Substitutions in an antibody Fv against a DUF4304 protein

The target is a DUF4304 domain-containing protein from Bacteroidota.

Target sequence: MTNQEFKEELDRLLKPHGFKKKGNKWTAETEELEKVIYLQKSDYSNRYYLNYGYNFKDLDYKEVSMHIWNRLGSKKRKERKLIFDTLDLTNSMDKTVRNRNTEYFVNDLLLPVINSINTKTDIVKHLESRSHLNNVFLPVKKHLNLENAENTNYNTTYKQYGLRALCKGLCNFMKSAKSF

Starting Fv, numbered sequentially along each of its chains, VH and VL: VH: DVQLQESGPSLVKPSQTLSLTCSVTGDSISTGHWSWIRKFPGNRLEYMGYVLYTGITSYNPSLKSRISITRDTSKNQYYLDLNSVTTEDTATYYCANYSLDYWGQGTLVTVSA VL: DIVLTQSPATLSVTPGNSVSLSCRASQSINKVLHWYQQKSHESPRLLIKAASTLESGIPSRFSGSGSGTDFTLSINSVETEDFGMYFCQQSFGSLRTFGGGTKLEIK

Here is the predicted structure of the unmutated complex.
């Protein structure tokens, strides 16, 4: 299966949900958000990662391509393997099998999450499901009132987790600007 | 071409388990994803759930406590078990692929004392 | 659950005339709506995917349109083999649901 054929299959699945393709990105909009799906090619092989996220229309933070970033995965081992093998175009997976698996994880894993998130409030609830906020950029934390744990007196659960995550995230953010 | 065929009892007593088999030819269930759907008297269709080739399942929440979808790759078959049936489970049961573009012919199951 | 409401319940037509069948969703489903035909004693047959994409092998007299909540299946110059039940089905939500159907019958 060629890279072009794989991208065409993704486009076929995403277009009915209001996504418009430009290169390896698909975007859709709500009143408050731009939703982004990004097919990221590995630097080392013909393998892909499926990333998704959101940009706030009222946040001027152009240094990043997504204000909120996620990678498609699963807590279930068999499902992680299904995703990994399907996104690996170096393997011998039959085109029909790859298309069936792609249809599954787009329709049942990716799109239900994306379709449920339409507002800033939805984003905050999404972040509540994370164990930490280490990978959330400081301007975004500020925009959502999740900045600086020592000064967080907000009425959200993420204020408490934000303190712990902010301390870890600041350290990782400053040192590990993806230097590893 | 892909063909699906339902088989099983046409009559089941209340409180028993309804068990159906879908036999697949022209494709391998070890590389596909497979569904069960039913049509009630009066033409109402209900999606029941699916099983992936990996064995992962997803069920209609209204059936979640009663339904099981399993497979046997050596026989190229997958199965529906619906526990604790009532007369309200009387329907024509269809197997289909995940995409719902290949359907079996359907089998009528009547739940009656 | 996303409810799909089909109208009319029954549509009587003389062969050669054109018809339109309606499907309305209880919330926006973008274009994630599919159309099926079911003839007497047969299994459902997929006609239209994603509101407007005609399936391979389906006659060009069938077409679909709509987005959001309001969808239409159109049949130009109805033929005798077209009589039967028509169902819409959505895959936008986490649970797939079907409309109640429209019976197309000879006038």
């Amino acid at each position: 299966m060629t890279n072009q054929e794989f991208k065409e299959e993704l486009d076929r699945l995403l277009k009915p949900h209001g996504f418009k393709k430009k290169g390896n990105k698909w975007t859709a909009e709500t009143e408050e958000l731009e939703k982004v799906i990004y097919l990221q090619k590995s630097d080392y092989s013909n393998r892909y990662y499926l990333n998704y996220g959101y940009n706030f229309k009222d946040l001027d933070y152009k240094e990043v391509s997504m204000h909120i970033w996620n990678r498609l995965g699963s807590k279930k081992r068999k499902e992680r393997k299904l995703i990994f093998d399907t996104l690996d175009l170096t393997n011998s997976m039959d085109k029909t099998v790859r298309n069936r698996n792609t249809e599954y994880f787009v329709n049942d894993l990716l799109l239900p999450v994306i379709n449920s998130i339409n507002t800033k409030t939805d984003i905050v609830k999404h972040l509540e499901s994370r164990s930490h906020l280490n990978n959330v950029f400081l301007p975004v934390k500020k925009h959502l009132n999740l900045e600086n744990a020592e000064n967080t007196n907000y009425n959200t659960t993420y204020k408490q987790y934000g303190l712990r995550a902010l301390c870890k995230g600041l350290c990782n953010f400053m040192k590990s600007a993806k230097s590893f | 071409d892909v063909q699906l065929q339902e088989s099983g009892p046409s009559l089941v007593k209340p409180s028993q388990t309804l068990s159906l088999t879908c036999s697949v030819t022209g494709d391998s269930i070890s590389t596909g994803h497979w569904s069960w759907i039913r049509k009630f008297p009066g033409n109402r269709l209900e999606y029941m759930g699916y099983v992936l080739y990996t064995g992962i399942t997803s069920y209609n929440p209204s059936l979640k406590s009663r339904i099981s979808i399993t497979r046997d790759t050596s026989k190229n078959q997958y199965y529906l078990d619906l526990n604790s049936v009532t007369t309200e489970d009387t329907a024509t049961y269809y197997c289909a692929n995940y995409s719902l573009d290949y359907w079996g012919q359907g089998t009528l199951v009547t739940v009656s004392a | 659950d996303i409810v799909l409401t089909q109208s009319p319940a029954t549509l009587s037509v003389t062969p050669g005339n054109s018809v339109s069948l309606s499907c309305r969703a209880s919330q926006s489903i973008n274009k994630v709506l599919h159309w099926y035909q079911q003839k007497s004693h047969e299994s459902p047959r997929l006609l239209i995917k994603a509101a407007s994409t005609l399936e391979s092998g389906i006659p060009s007299r069938f077409s679909g349109s709509g987005s959001g909540t309001d969808f239409t299946l159109s049949i130009n110059s109805v033929e005798t083999e077209d009589f039967g039940m028509y169902f819409c089905q959505q895959s936008f939500g986490s649970l797939r649901t079907f409309g109640g159907g429209t019976k197309l019958e000879i006038k």

All structures and outcomes here are a model's predictions, plausible but not checked by experiment.

Problem. VH T31, in CDR-H1, rests against target V97 and hydrogen bonds through its backbone to target R100. What does VH T31Q do?

Solution. The predicted effect is strongly negative, and the mutant has no reliable placement on the target. Short, branched threonine probably fits beside V97 in a way that the longer glutamine cannot. The starting Fv remains the working design.

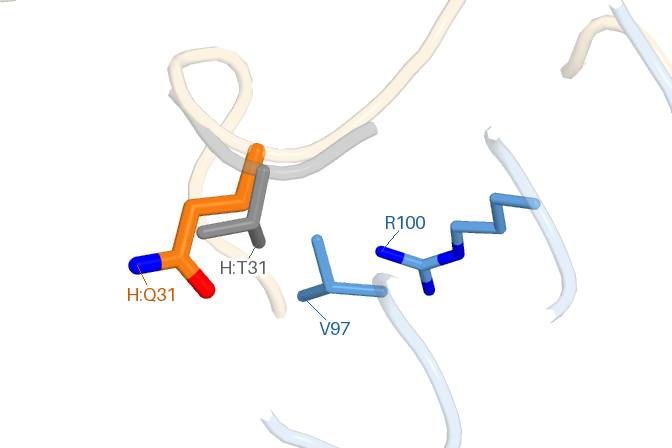
VH T31Q beside target V97 and R100, with the old side chain gray, the new one orange and target residues blue. Only one of the repeated predictions is pictured each time, with dashes for its possible hydrogen bonds; the discussion ignores those that don't recur across predictions.

Problem. VH L52, in CDR-H2, lies against target Y104. How does VH L52T fare?

Solution. This mutant is predicted to bind far more weakly and is dropped. No convincing complex emerges, but threonine is shorter and more polar than leucine and likely covers the aromatic ring poorly.

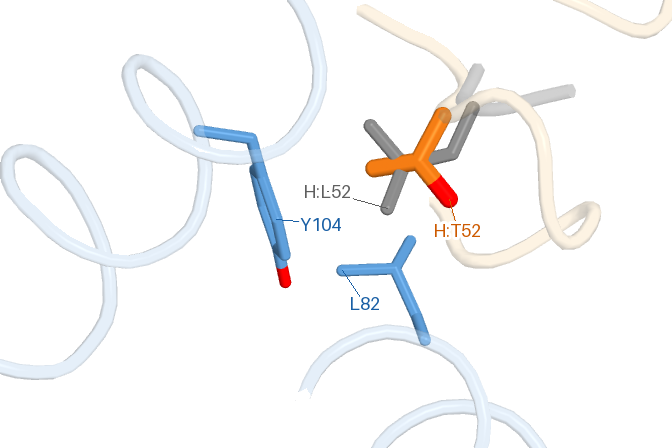
VH L52T, overlaid on the working design's pose, with target L82 and Y104.

Problem. VH L52D replaces the same leucine, next to target Y104, with aspartate. What follows?

Solution. Aspartate is predicted to diminish binding greatly, leaving the Fv without a clear docking position. Burying a carboxylate costs it its water, and target E79 nearby may add repulsion. Leucine stays.

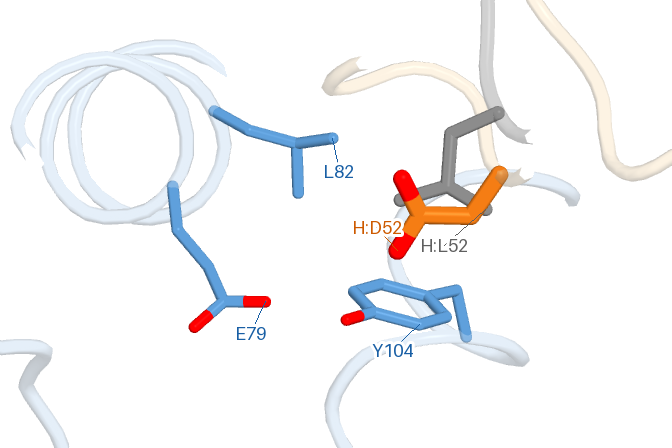
VH L52D, overlaid on the working design's pose, with target E79, L82 and Y104.

Problem. VL V32, in CDR-L1, touches the target loop residues P16 and H17. What is the effect of VL V32S?

Solution. Much weaker binding is predicted, with no trustworthy pose, so valine is retained. Its methyl groups presumably give the two rings a nonpolar surface that small, polar serine cannot supply.

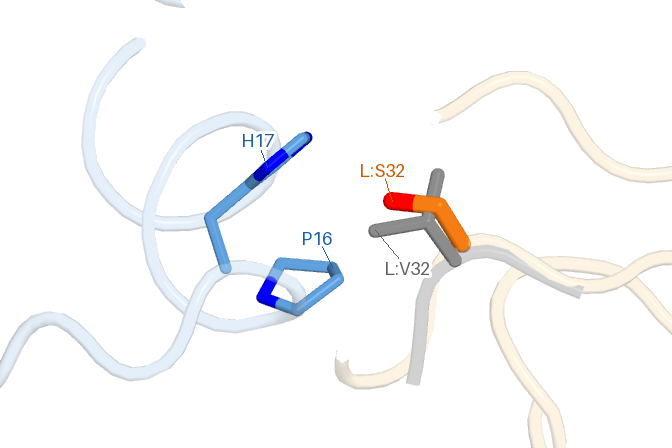
VL V32S, overlaid on the working design's pose, with target P16 and H17.

Problem. VL S94, in CDR-L3, makes no lasting contact with the target. What happens with VL S94R?

Solution. The substitution is predicted to boost binding and enters the working design. The arginine lies against target P112. Its long side chain probably spans a gap that serine cannot, offering its methylene groups to the proline ring.

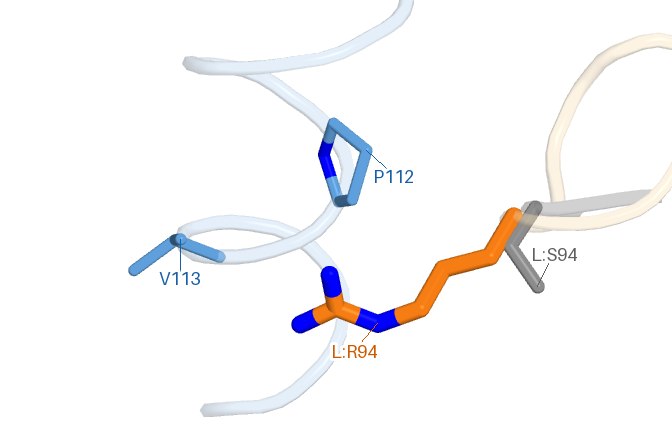
VL S94R with target P112 and V113.

Problem. VH I29, in CDR-H1, has no regular partner on the target. Does VH I29V, which removes one methyl group, matter?

Solution. The mutant is predicted to bind more tightly and becomes the working design. Valine makes no persistent contact either, so the contacts do not explain the gain. An adjustment in how the loop sits is one possibility.

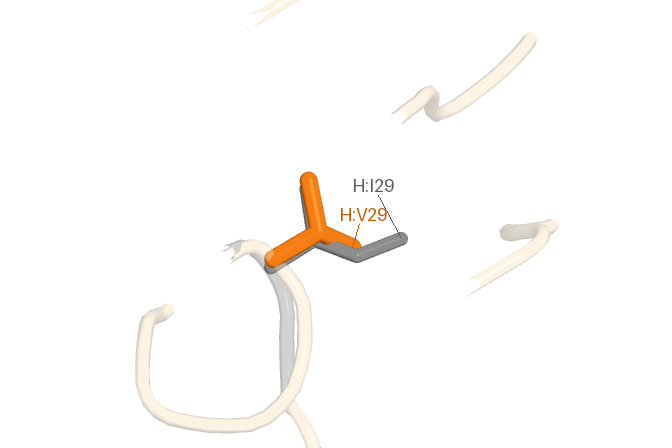
VH I29V, with no target residue close enough to draw.

Problem. VL F92, in CDR-L3, sits against target H17 and N115. What comes of adding a hydroxyl through VL F92Y?

Solution. The predicted effect is about neutral, and the working design keeps phenylalanine. Tyrosine touches the same two residues, which suggests that the shared ring does the work.

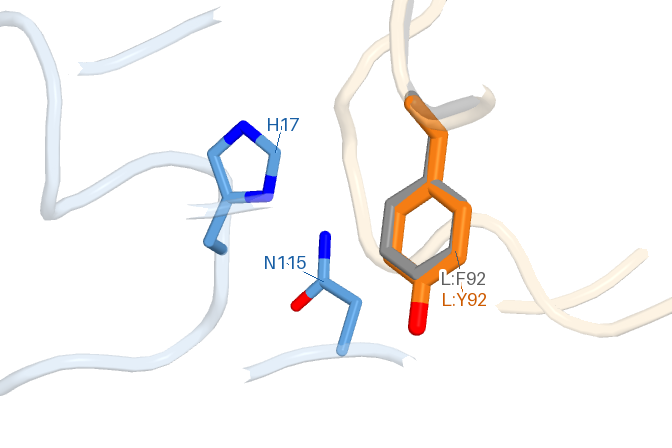
VL F92Y with target H17 and N115.

Problem. VH T31W puts tryptophan where threonine meets target V97 and R100. How does binding respond?

Solution. It is predicted to diminish sharply, and the mutant, which finds no dependable pose, is set aside. Glutamine and tryptophan differ chemically but are both larger than threonine, so limited room is a reasonable explanation for both results.

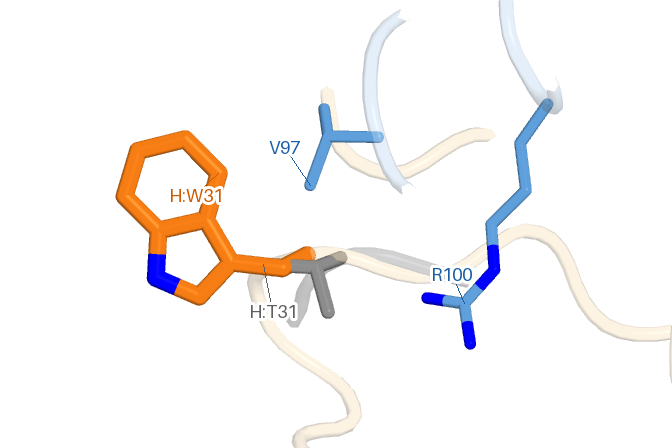
VH T31W with target V97 and R100.

Problem. VH Y98, in CDR-H3, lies along target helix residues E103, Y104 and D108, and hydrogen bonds to D108. What does VH Y98H do?

Solution. The predicted effect is heavily negative, with the bound arrangement left uncertain. Histidine is aromatic and can donate a hydrogen bond, but it probably lacks the reach to engage D108 while covering the same stretch of helix. Tyrosine stays.

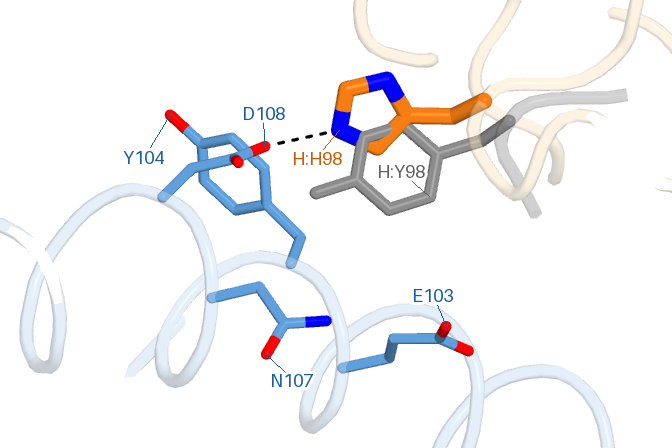
VH Y98H with target E103, Y104, N107 and D108.

Problem. One mutant combines VH H33F, VH L52W, VH Y98I and VL V32F. On the target, the original histidine touches R100 and hydrogen bonds to N101, the leucine meets Y104, the tyrosine spans E103, Y104 and D108, and the valine meets P16 and H17. What is the joint effect?

Solution. The mutant is predicted to bind far more weakly and is discarded. It has no credible pose, and no single substitution can be blamed. Phenylalanine at VH 33 and isoleucine at VH 98 cannot form side-chain hydrogen bonds, while the other two substitutions may crowd their sites.

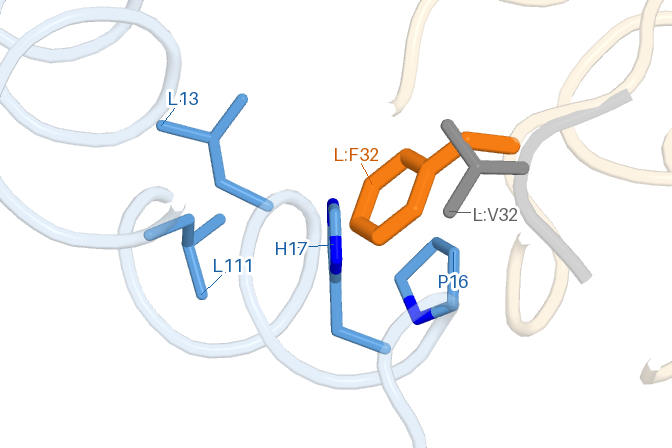
VL V32F, overlaid on the working design's pose, with target L13, P16, H17 and L111.

Problem. VL F92N exchanges the ring beside target H17 and N115 for a small amide. How does it compare?

Solution. Asparagine is predicted to diminish binding severely, and no well-defined complex results. Since tyrosine is tolerated here, the likely cause is the loss of a broad aromatic surface. The working design is unchanged.

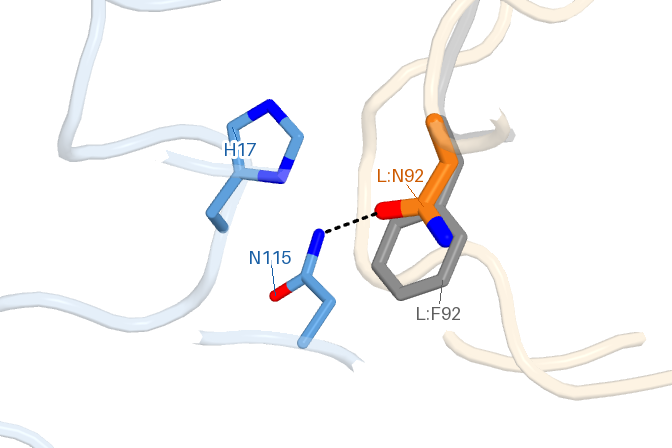
VL F92N with target H17 and N115.

Problem. In the working design, VH T54 of CDR-H2 makes a backbone hydrogen bond to target K78. What does the similarly shaped VH T54V do?

Solution. The predicted effect is positive, and the substitution is carried forward. Valine rests on target L82, and the bond to K78 is no longer seen. Trading a hydroxyl for a methyl group probably suits this nonpolar spot enough to outweigh that loss.

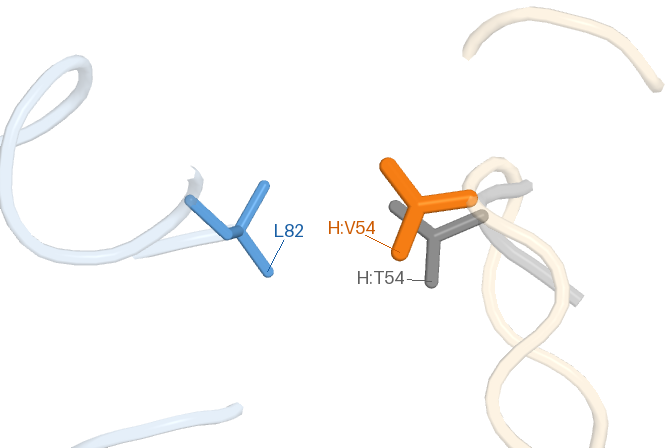
VH T54V with target L82.

Problem. VH S30, in CDR-H1, does not consistently touch the target. What happens when VH S30G removes its side chain?

Solution. Predicted binding is essentially unchanged, so the substitution is not adopted. Glycine picks up no contact, and the serine side chain seems to contribute little.

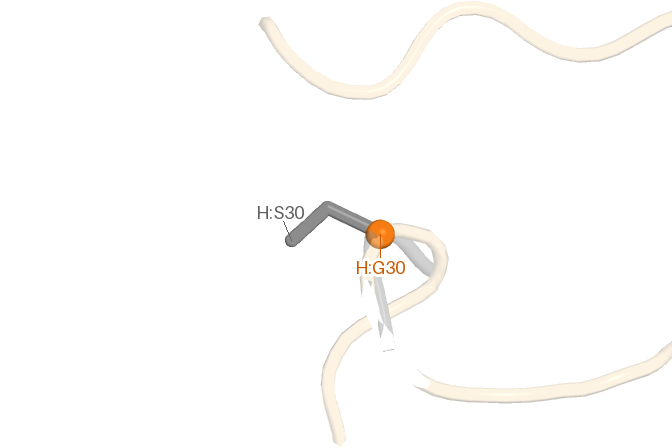
VH S30G, with no target residue near enough to show.

Problem. With VH V54 now in place, VL F92 touches only target N115. What does VL F92Y do in this setting?

Solution. The mutant is predicted to bind about as tightly as the working design, which stays as it is. Tyrosine likewise touches only N115, so the two rings again appear interchangeable.

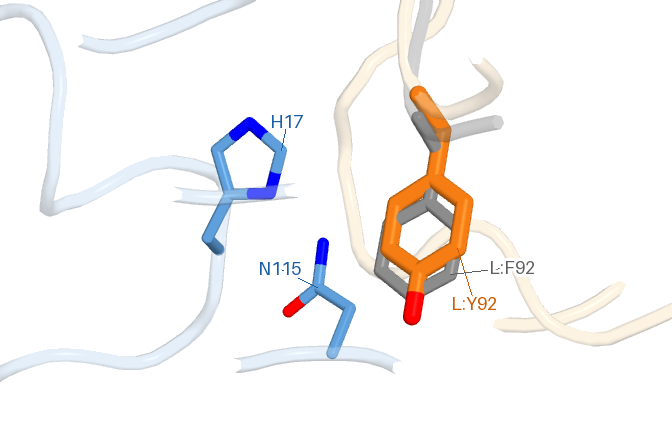
VL F92Y shown with target H17 and N115.

Problem. VH L52E places glutamate, one carbon longer than aspartate, where leucine meets target Y104. What is the result?

Solution. A large negative effect is predicted, with no reliable binding mode, and leucine is kept. Threonine, aspartate and glutamate all fare badly. Because threonine is uncharged, lost hydrophobic packing is a better common explanation than charge repulsion alone.

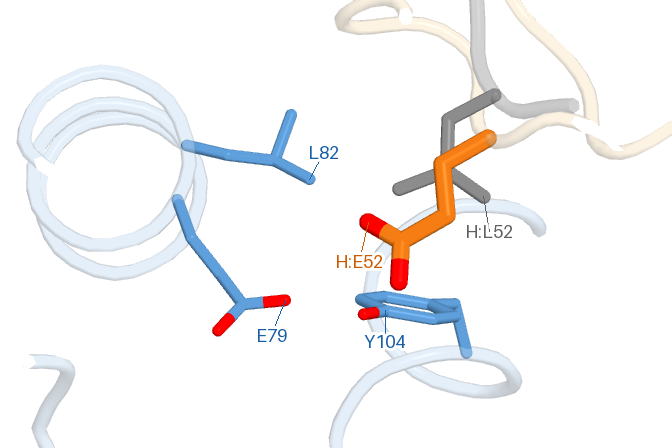
VH L52E, overlaid on the working design's pose, with target E79, L82 and Y104.

Problem. Another mutant combines VH S30G, VL S52D in CDR-L2, and VL F92Y and G93T in CDR-L3. Of the original residues, only VL F92 has a regular target contact, with N115. What is the joint effect?

Solution. Together they are predicted to boost binding, and all four join the working design. VL Y92 touches both target H17 and N115, while the other three make no lasting contact. Nearby, VL R94 gains a hydrogen bond to the backbone of target D108, so CDR-L3 may have settled differently. VH S30G and VL F92Y are each neutral alone, and the other two are never isolated, so the credit belongs to the set.

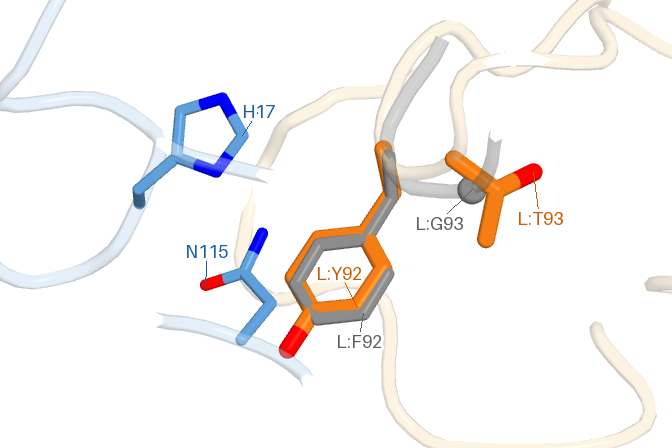
VL F92Y and VL G93T with target H17 and N115.

This last mutant is the best design overall and is predicted to bind far more tightly than the starting Fv. It carries VH I29V, S30G and T54V, along with VL S52D, F92Y, G93T and S94R.

Final sequence: VH: DVQLQESGPSLVKPSQTLSLTCSVTGDSVGTGHWSWIRKFPGNRLEYMGYVLYVGITSYNPSLKSRISITRDTSKNQYYLDLNSVTTEDTATYYCANYSLDYWGQGTLVTVSA VL: DIVLTQSPATLSVTPGNSVSLSCRASQSINKVLHWYQQKSHESPRLLIKAADTLESGIPSRFSGSGSGTDFTLSINSVETEDFGMYFCQQSYTRLRTFGGGTKLEIK

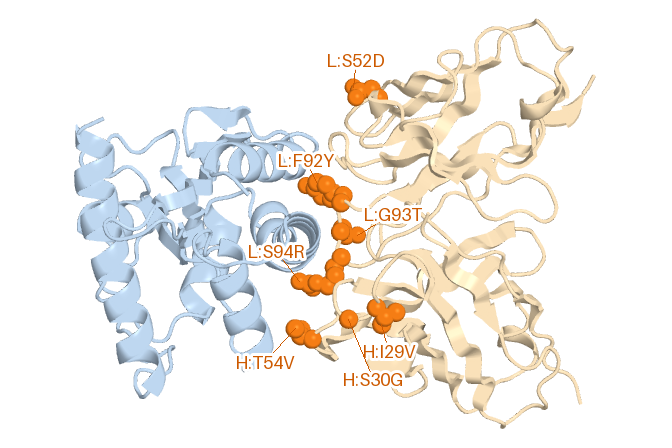
The whole final complex, with the target pale blue, the binder pale orange and side chains that differ from the start as orange spheres.

The predictions favor a binder that covers the target helix running through V97, Y104 and D108 with closely fitted side chains. That means a compact threonine at VH 31, a hydrophobic leucine at VH 52, and a tyrosine at VH 98 that both packs and hydrogen bonds. In the modelled complex, VH D27 also forms a salt bridge with target R100, VH H33 and Y53 hydrogen bond to target N101, VH Y50 to target D108, and VH S99 to target E103, though none of these is tested alone.

Around that core, the predictions favor valine at VL 32 against target P16 and H17, and an aromatic ring at VL 92 against target H17 and N115. Contact can be extended with a nonpolar valine at VH 54 for target L82 and a long arginine at VL 94 for target D108 and P112. The changes to avoid are larger side chains at VH 31, polar or acidic ones at VH 52, histidine at VH 98, and small polar residues at VL 32 or VL 92.